Student: The target is a NifU family protein, possibly a single domain of it, and the binder is a nanobody.

Target sequence: MPQKAGDNREILKTVLKGIEKFNDLRAPEARAQLVEFREGKILVRFSGQMCFSCGVFDYFEDLLYEIRDLGIKVEIKDFRRESEDCYLVLYKI

Starting nanobody: QVKLQESGGGLVQPGGSLRLSCASSVPLSKLDVVGWYRQAPGKQRELVAGISRNGVKYYADSVKGRFTISRDDAKNTVFLQMNSLTTEDTAVYYCNALDLAGLEFHDYWGQGTQVTVSS

In silico complex, binder last:
């Protein structure tokens, strides 16, 4: 069965749970916020002191693994610096 | 081929208000995020505020509580209401639209509008 509104709602709920777990584990140096979810695209904004570190990609992967641990196959497709203390990361299901 | 047209900039005294508009040549529903950046002389361009297609908003810490971003899908326009302006808000403000259709970041930029806060 292709994507239905109910299926998308459950996927969204799971993605938000993954973000919550990430934020609990990485506070106060990192915060992730869901910016957009549609058509299997998950756009997340990362902010905090993490953005000034050499290992920012590790934070993007930490969220990836939280979402995968909850049962959603997801990949990092792209990312970019949005500001001095802010990154946008595109995940794809 | 997304074109963005800013308006509403100008000269204002400290404590004053301005409202910036960003008109899009395409429906806002086709853009994943629309927002405002600013660049002051001698400084790097910085994100000020953004609003996603689903209405998720972002504000830089320096403008929280003073600036409000909003969108009007019928007018294909995003607004930035700027209150309690200070001289540190003086900059060129750029509208930016983000399109993720190709599973990579594609940005569109307006030409900018000058905001000058001076007594």
């Amino acid at each position: 069965m292709p994507q239905k509104a109910g299926d998308n709602r459950e996927i969204l709920k799971t993605v938000l749970k993954g973000i919550e777990k990430f934020n609990d584990l990485r506070a106060p140096e990192a915060r992730a916020q869901l910016v957009e979810f549609r058509e299997g695209k998950i756009l997340v904004r990362f902010s905090g002191q993490m953005c000034f570190s050499c290992g920012v990609f590790d934070y993007f992967e930490d969220l990836l693994y939280e979402i995968r641990d909850l049962g959603i196959k997801v990949e990092i497709k792209d990312f970019r610096r949005e500001s001095e203390d802010c990154y946008l990361v595109l995940y794809k299901i | 081929q997304v074109k963005l047209q800013e308006s509403g900039g100008g000269l204002v005294q400290p404590g004053g208000s301005l409202r910036l508009s960003c008109a899009s040549s395409v429906p806002l529903s086709k853009l994943d995020v629309v927002g405002w950046y600013r660049q002051a002389p001698g400084k790097q361009r910085e994100l000020v505020a953004g609003i996603s297609r689903n209405g998720v908003k972002y504000y830089a810490d320096s403008v929280k509580g003073r600036f409000t971003i909003s969108r009007d899908d019928a007018k294909n326009t995003v607004f930035l209401q700027m209150n309690s302006l200070t001289t540190e808000d003086t900059a060129v403000y750029y509208c930016n639209a983000l399109d993720l259709a190709g599973l990579e970041f594609h940005d569109y930029w307006g030409q900018g509008t000058q905001v000058t806060v001076s007594s």

What is the site like?

Tutor: It is mostly a face of beta strands. The target's Val35, Leu43, Leu88 and Leu90 lie among charged residues such as Glu36, Arg38, Lys41 and Arg80. Numbering is sequential along each chain, with no antibody scheme. Every structure and binding verdict here comes from computation rather than experiment.

Student: I'll begin with the nanobody edits D32H/F105Y. Asp32 in CDR1 forms a salt bridge with target Arg38, near Glu36. Phe105 in CDR3 lies against target Leu43, Asp78 to Arg80, and Leu88 to Leu90. Keep, cut, or indifferent?

Tutor: Cut; predicted binding worsens greatly, and no reliable pose emerges. Losing the salt bridge could matter, as could pushing a hydroxyl into a snug patch, but this mutant cannot separate them.

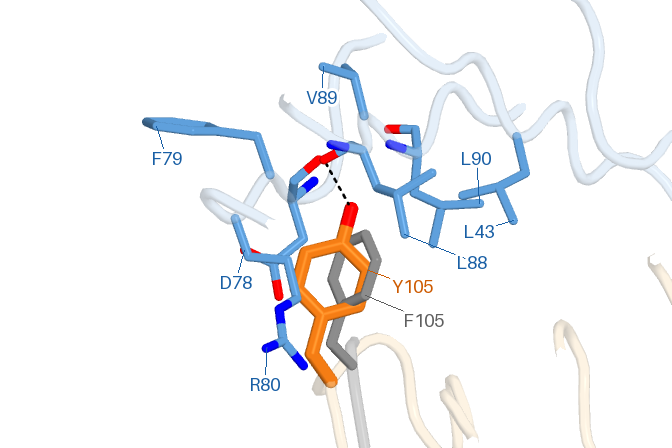
F105Y beside target Leu43, Arg80, Leu88 and Leu90, with the old side chain gray, the new one orange and target residues blue. The close-ups each come from a single predicted structure, whose polar contacts are dashed; the text counts only contacts that most of the models share.

Student: Ser52 in CDR2 rests on target Val35 and hydrogen-bonds to its backbone. Does S52D bind more tightly or more loosely than the starting design?

Tutor: Far more loosely, by prediction, with no dependable placement. A carboxylate probably fits poorly so close to the strand and to target Glu36.

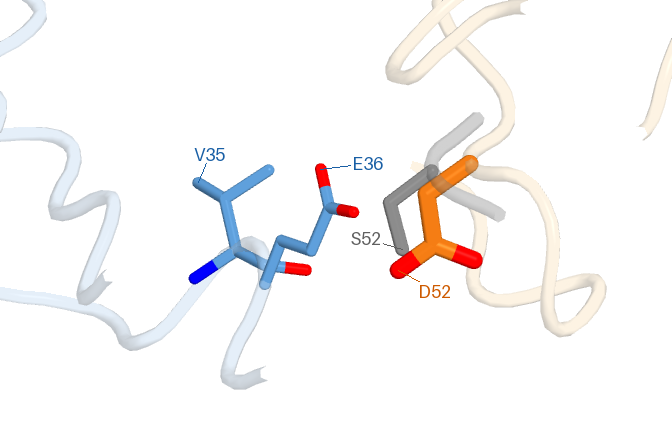
S52D with target Val35 and Glu36.

Student: Tyr58 in CDR2 contacts target Arg45 and Cys86, while Glu104 in CDR3 grazes target Asp78 and Leu90. If I introduce Y58V/E104R, does binding go down?

Tutor: No, predicted binding goes up, and this becomes the working design. Val58 still meets target Arg45, and Arg104 remains peripheral. The binder's Tyr37 now touches target Glu82, its Leu47 makes a backbone hydrogen bond with that residue, and its Tyr59 backbone bonds to target Arg45. The smaller valine may let the framework settle closer, though the charge reversal could also contribute.

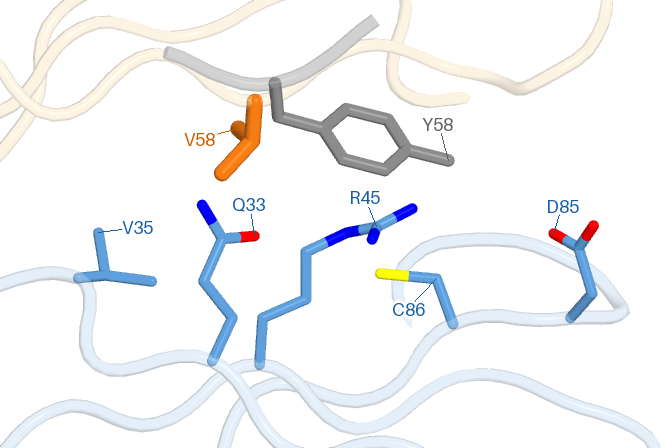
Y58V with target Val35, Arg45 and Cys86.

Student: In the working design, Asp32 sits near the like charge of target Glu36. Is D32G worse at binding?

Tutor: Yes, it is predicted to be much worse, with no trustworthy pose. The contacts don't explain this, since removing a repulsion should help. Perhaps glycine loosens CDR1.

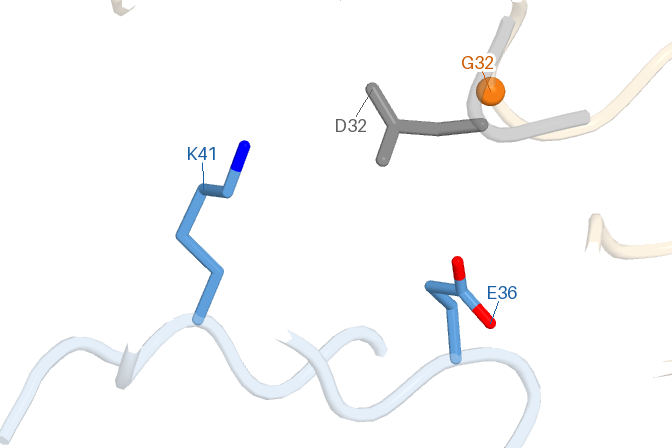
D32G laid onto the earlier design's pose, with target Glu36 and Lys41.

Student: In CDR3, Leu103 leans on target Lys41 and Lys92, and Asp107 pairs with target Arg80. Give me a call on L103G/D107E: keep, cut, or indifferent?

Tutor: Cut; modelled binding falls sharply, and the nanobody cannot be placed with confidence. Glycine offers nothing to the lysines' hydrocarbon stems, and the longer glutamate may misalign the salt bridge. Either could be responsible.

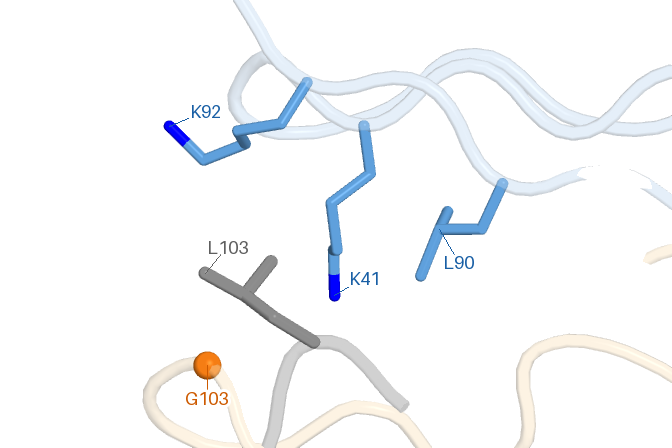
L103G laid onto the earlier design's pose, with target Lys41, Leu90 and Lys92.

Student: Arg53 in CDR2 makes a salt bridge with target Glu36 but also presses against target Arg38. Does R53S bind more tightly or more loosely?

Tutor: More tightly, in the prediction, so it joins the working design. Ser53 hydrogen-bonds to target Glu36, which the binder's Asp32 and Ser52 now also touch, and the binder's Ser29 backbone bonds to target Arg38. Serine likely keeps a polar link while relieving repulsion between the arginines.

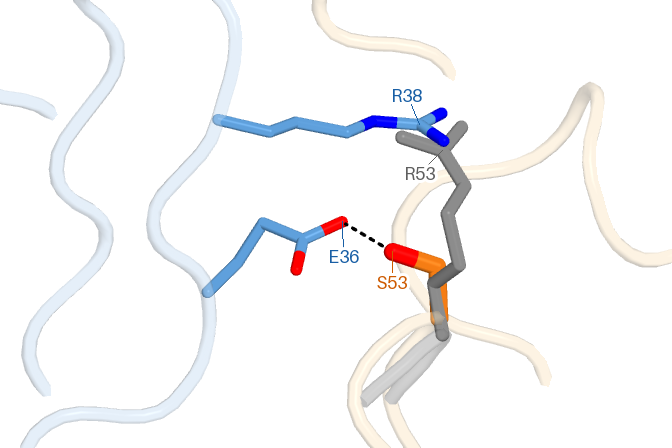
R53S with target Glu36 and Arg38.

Student: Val56 in CDR2 touches target Val35, and Phe105 occupies the patch around target Leu43 and Leu88. If I introduce V56I/F105E, does binding go down?

Tutor: Yes, computed binding drops steeply, and the pose changes. Ile56 meets target Leu34 and Phe37, while Glu105 forms salt bridges with target Lys13 and Lys17, away from the old patch. A charge probably cannot replace the ring there, although the isoleucine may share the blame.

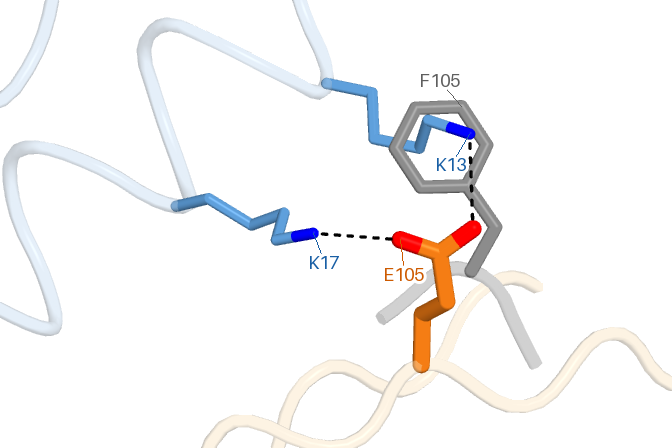
F105E with target Lys13 and Lys17, the old binder laid onto the new pose.

Student: Asp32 now pairs with target Arg38 and Lys41, and Phe105 still covers target Leu43 and Leu88. Is D32R/F105V worse than the working design?

Tutor: Yes, far worse by prediction, with no convincing pose. Arginine would face positive neighbours, and valine would fill less of the ring's space, so both are plausible causes.

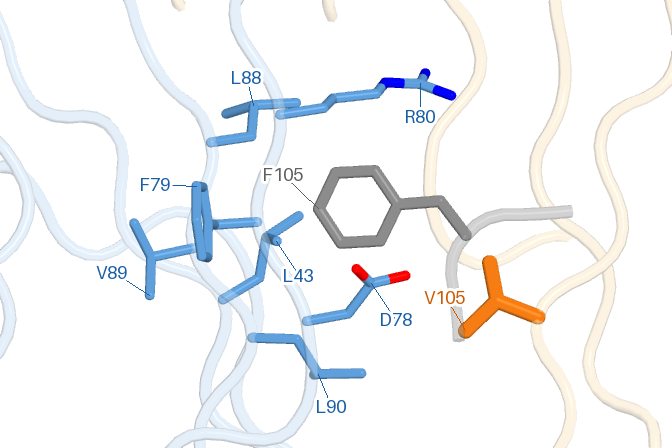
F105V laid onto the earlier design's pose, with target Leu43, Phe79, Leu88 and Leu90.

Student: Ser52 lies against target Val35 and Glu36, with Phe105 on its usual patch. What's the call on S52T/F105V?

Tutor: Cut; expected binding is much weaker, and the placement is uncertain. Threonine's extra methyl may crowd the strand, but losing the ring could be enough by itself.

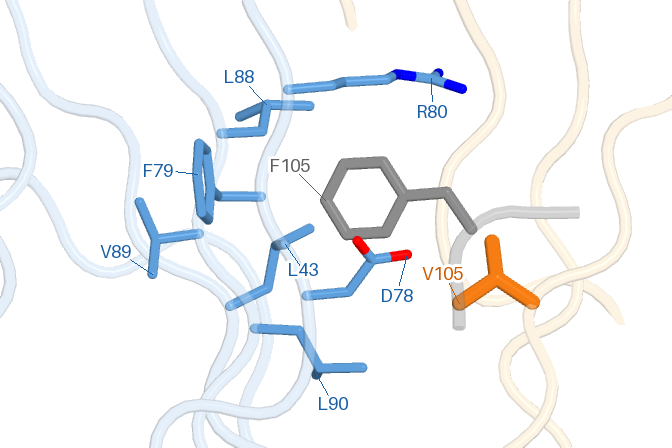
F105V overlaid on the earlier design's pose, with target Leu43, Asp78, Arg80 and Leu88.

Student: Leu31 in CDR1 only brushes target Arg38, while Ser52 bonds to the backbone of target Val35. Is L31Q/S52A tighter or looser?

Tutor: Neither; it is predicted to bind about as well, and the working design stays. Gln31 is just as marginal, and Ala52 still touches Val35 without the hydrogen bond. The binder's Leu100 gains contact with target Lys41, while its Asn54 loses a bond to target Phe37. This suggests that smallness matters more at position 52 than the hydroxyl does.

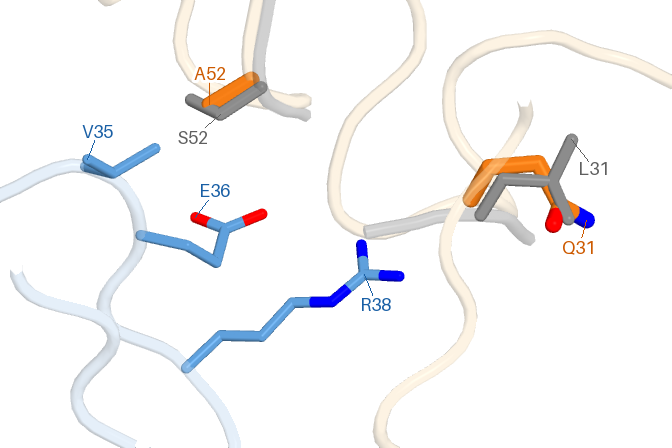
L31Q/S52A with target Val35, Glu36 and Arg38.

Student: Asn54 in CDR2 hydrogen-bonds to target Glu36 and the backbone of Phe37. If I introduce N54R, does binding go down?

Tutor: No, modelled binding holds steady, and the edit is not carried forward. Arg54 lies against those same residues, so packing may compensate for the lost hydrogen bonds.

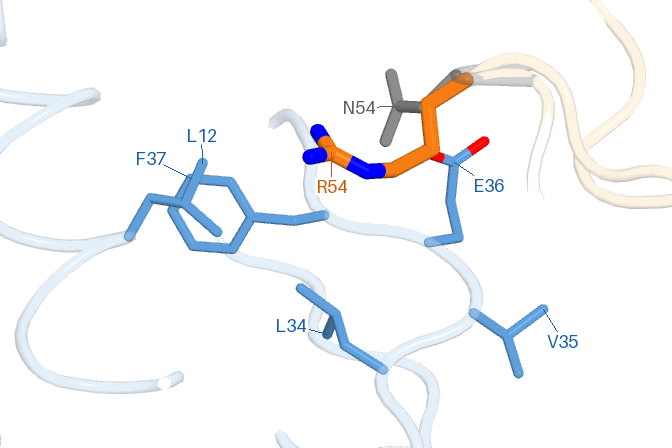
N54R with target Val35, Glu36 and Phe37.

Student: Val56 rests on target Val35, and Leu100 in CDR3 on target Leu43 and Leu90. Is V56G/L100V worse at binding?

Tutor: Yes, the predicted loss is large. Gly56 has no lasting contact, and Val100 reaches Leu90 but not Leu43. The binder's Asp32 also loses its salt bridge to target Lys41. New contacts, such as binder Leu47 with target Ser83, apparently cannot offset the thinner hydrophobic packing, though neither edit is isolated.

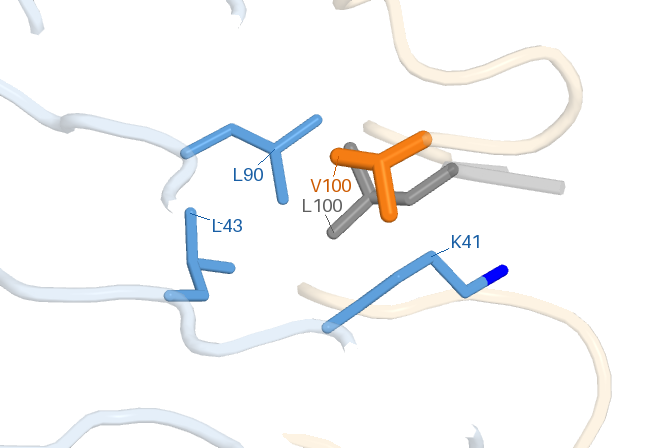
L100V with target Lys41, Leu43 and Leu90.

Student: Val58 contacts target Val35 and Arg45, and Phe105 sits among target Leu43, Arg80 and Leu88. Give me a call on V58K/F105Y.

Tutor: Cut; computed binding worsens greatly, with no credible pose. Lysine may be repelled by Arg45, and tyrosine's hydroxyl may not fit. Both mutants with Tyr105 fare badly, but each carries another edit.

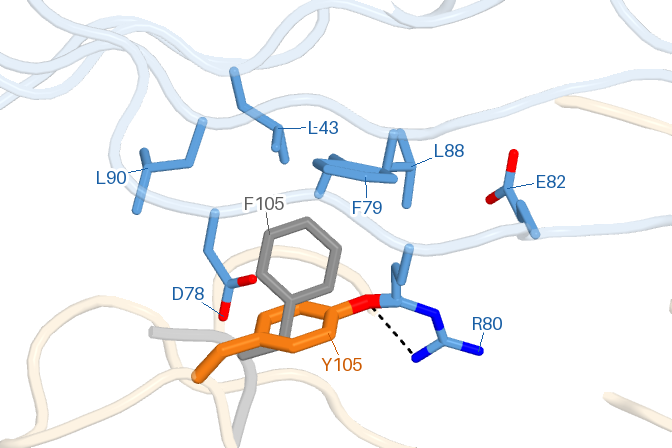
F105Y with target Leu43, Arg80, Glu82 and Leu88.

Student: Back to Asn54 and its bonds to target Glu36 and Phe37. Does N54H bind more tightly or more loosely?

Tutor: Neither, according to the prediction, so asparagine stays. His54 keeps a hydrogen bond to Glu36 and touches target Arg38, but loses the bond to Phe37. This position seems to accept several polar side chains.

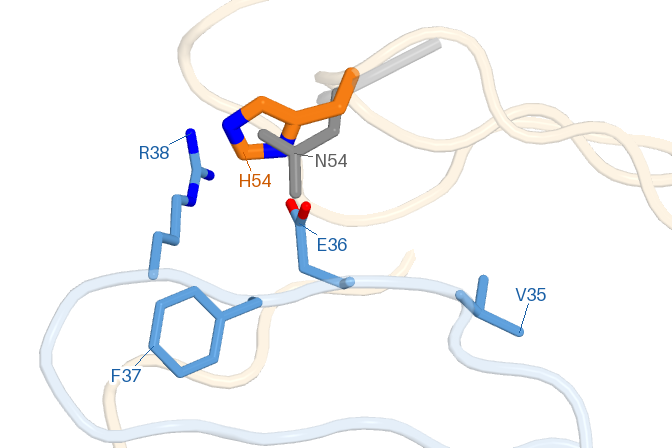
N54H with target Glu36, Phe37 and Arg38.

Student: Ser29 in CDR1 bonds through its backbone to target Arg38. If I introduce S29G, does binding drop?

Tutor: No, it is expected to hold steady, and the working design is unchanged. Gly29 makes the same backbone bond, which presumably needs no side chain.

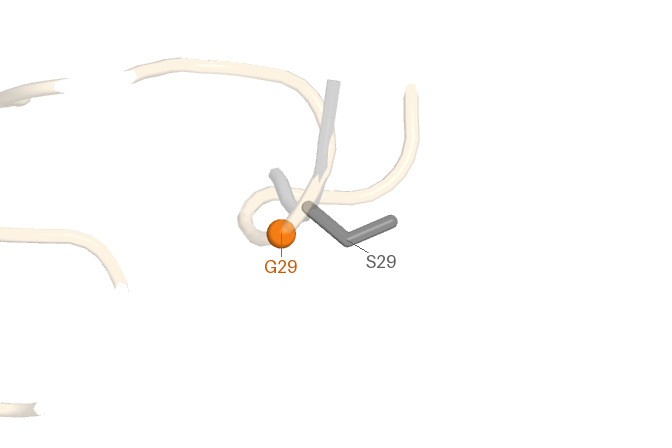
S29G, with no target residue near enough to be drawn.

Student: Val33 in CDR1 just skims target Val35 and Leu43, as Arg104 does target Asp78 and Leu90. Is V33L/R104Y worse at binding?

Tutor: No, it is predicted to be better, and both edits enter the working design. Leu33 lightly touches target Val35 and Leu88, Tyr104 stays at the margin, and the binder's Phe105 gains contact with target Val89. These contacts explain little, though either edit might help seat CDR3.

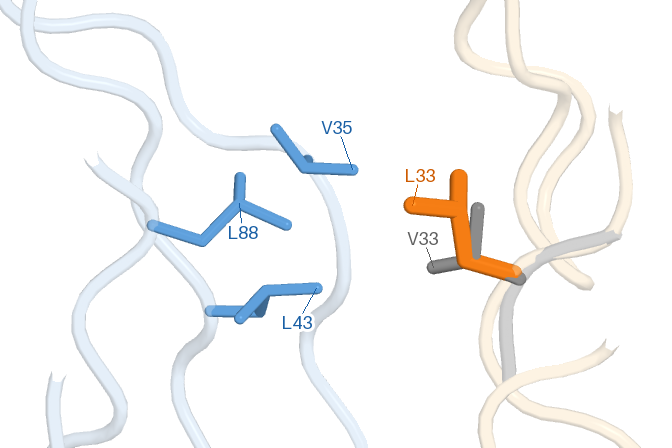
V33L with target Val35, Leu43 and Leu88.

Student: Ser52 still nestles against target Val35 and Glu36, with its bond to the backbone. S52L: keep, cut, or indifferent?

Tutor: Cut; predicted binding is far weaker, and no reliable pose remains. Leucine is probably too bulky for a space that accepts serine or alanine.

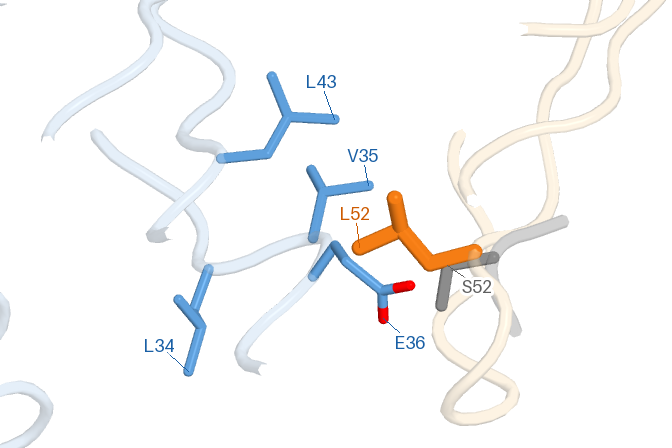
S52L laid onto the earlier design's pose, with target Leu34, Val35, Glu36 and Leu43.

Student: Which design comes out best overall?

Tutor: The one carrying V33L/R53S/Y58V/E104Y relative to the start. Its predicted binding is far better, and its interface is modelled with confidence.

Final nanobody: QVKLQESGGGLVQPGGSLRLSCASSVPLSKLDLVGWYRQAPGKQRELVAGISSNGVKVYADSVKGRFTISRDDAKNTVFLQMNSLTTEDTAVYYCNALDLAGLYFHDYWGQGTQVTVSS

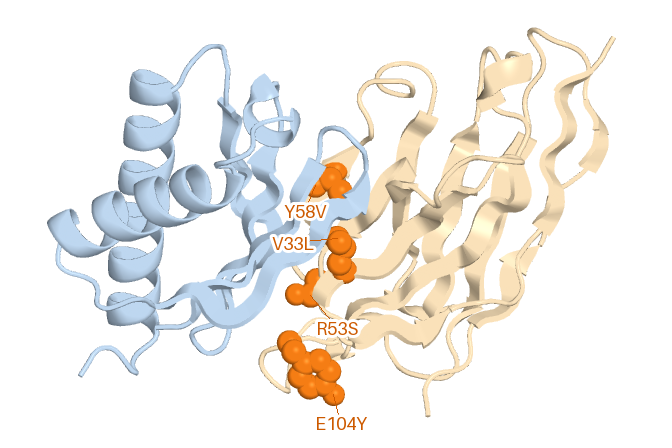
The whole final complex, with the target pale blue, the binder pale orange and side chains that differ from the start as orange spheres.

Student: So what does this target want from a binder?

Tutor: The predictions favor hydrophobic cover for its strands: binder Phe105 and Leu100 over target Leu43, Leu88 and Leu90, and binder Val56 and Val58 on target Val35. Around that core, the best design keeps Asp32 facing target Arg38 and Lys41, Asp107 facing target Arg80, and Leu103 along the target's lysines, while its framework meets target Glu82. Much of this rests on paired edits, including every replacement of Phe105.

Beside target Val35 and Glu36, they favor a very small residue at binder position 52 and a small, neutral hydrogen-bonder at 53, while positions 29, 31 and 54 look more forgiving. They argue against bulk or negative charge at 52, arginine at 53, giving up Asp32 or Phe105, and trimming the hydrophobic side chains at 56, 100 and 103.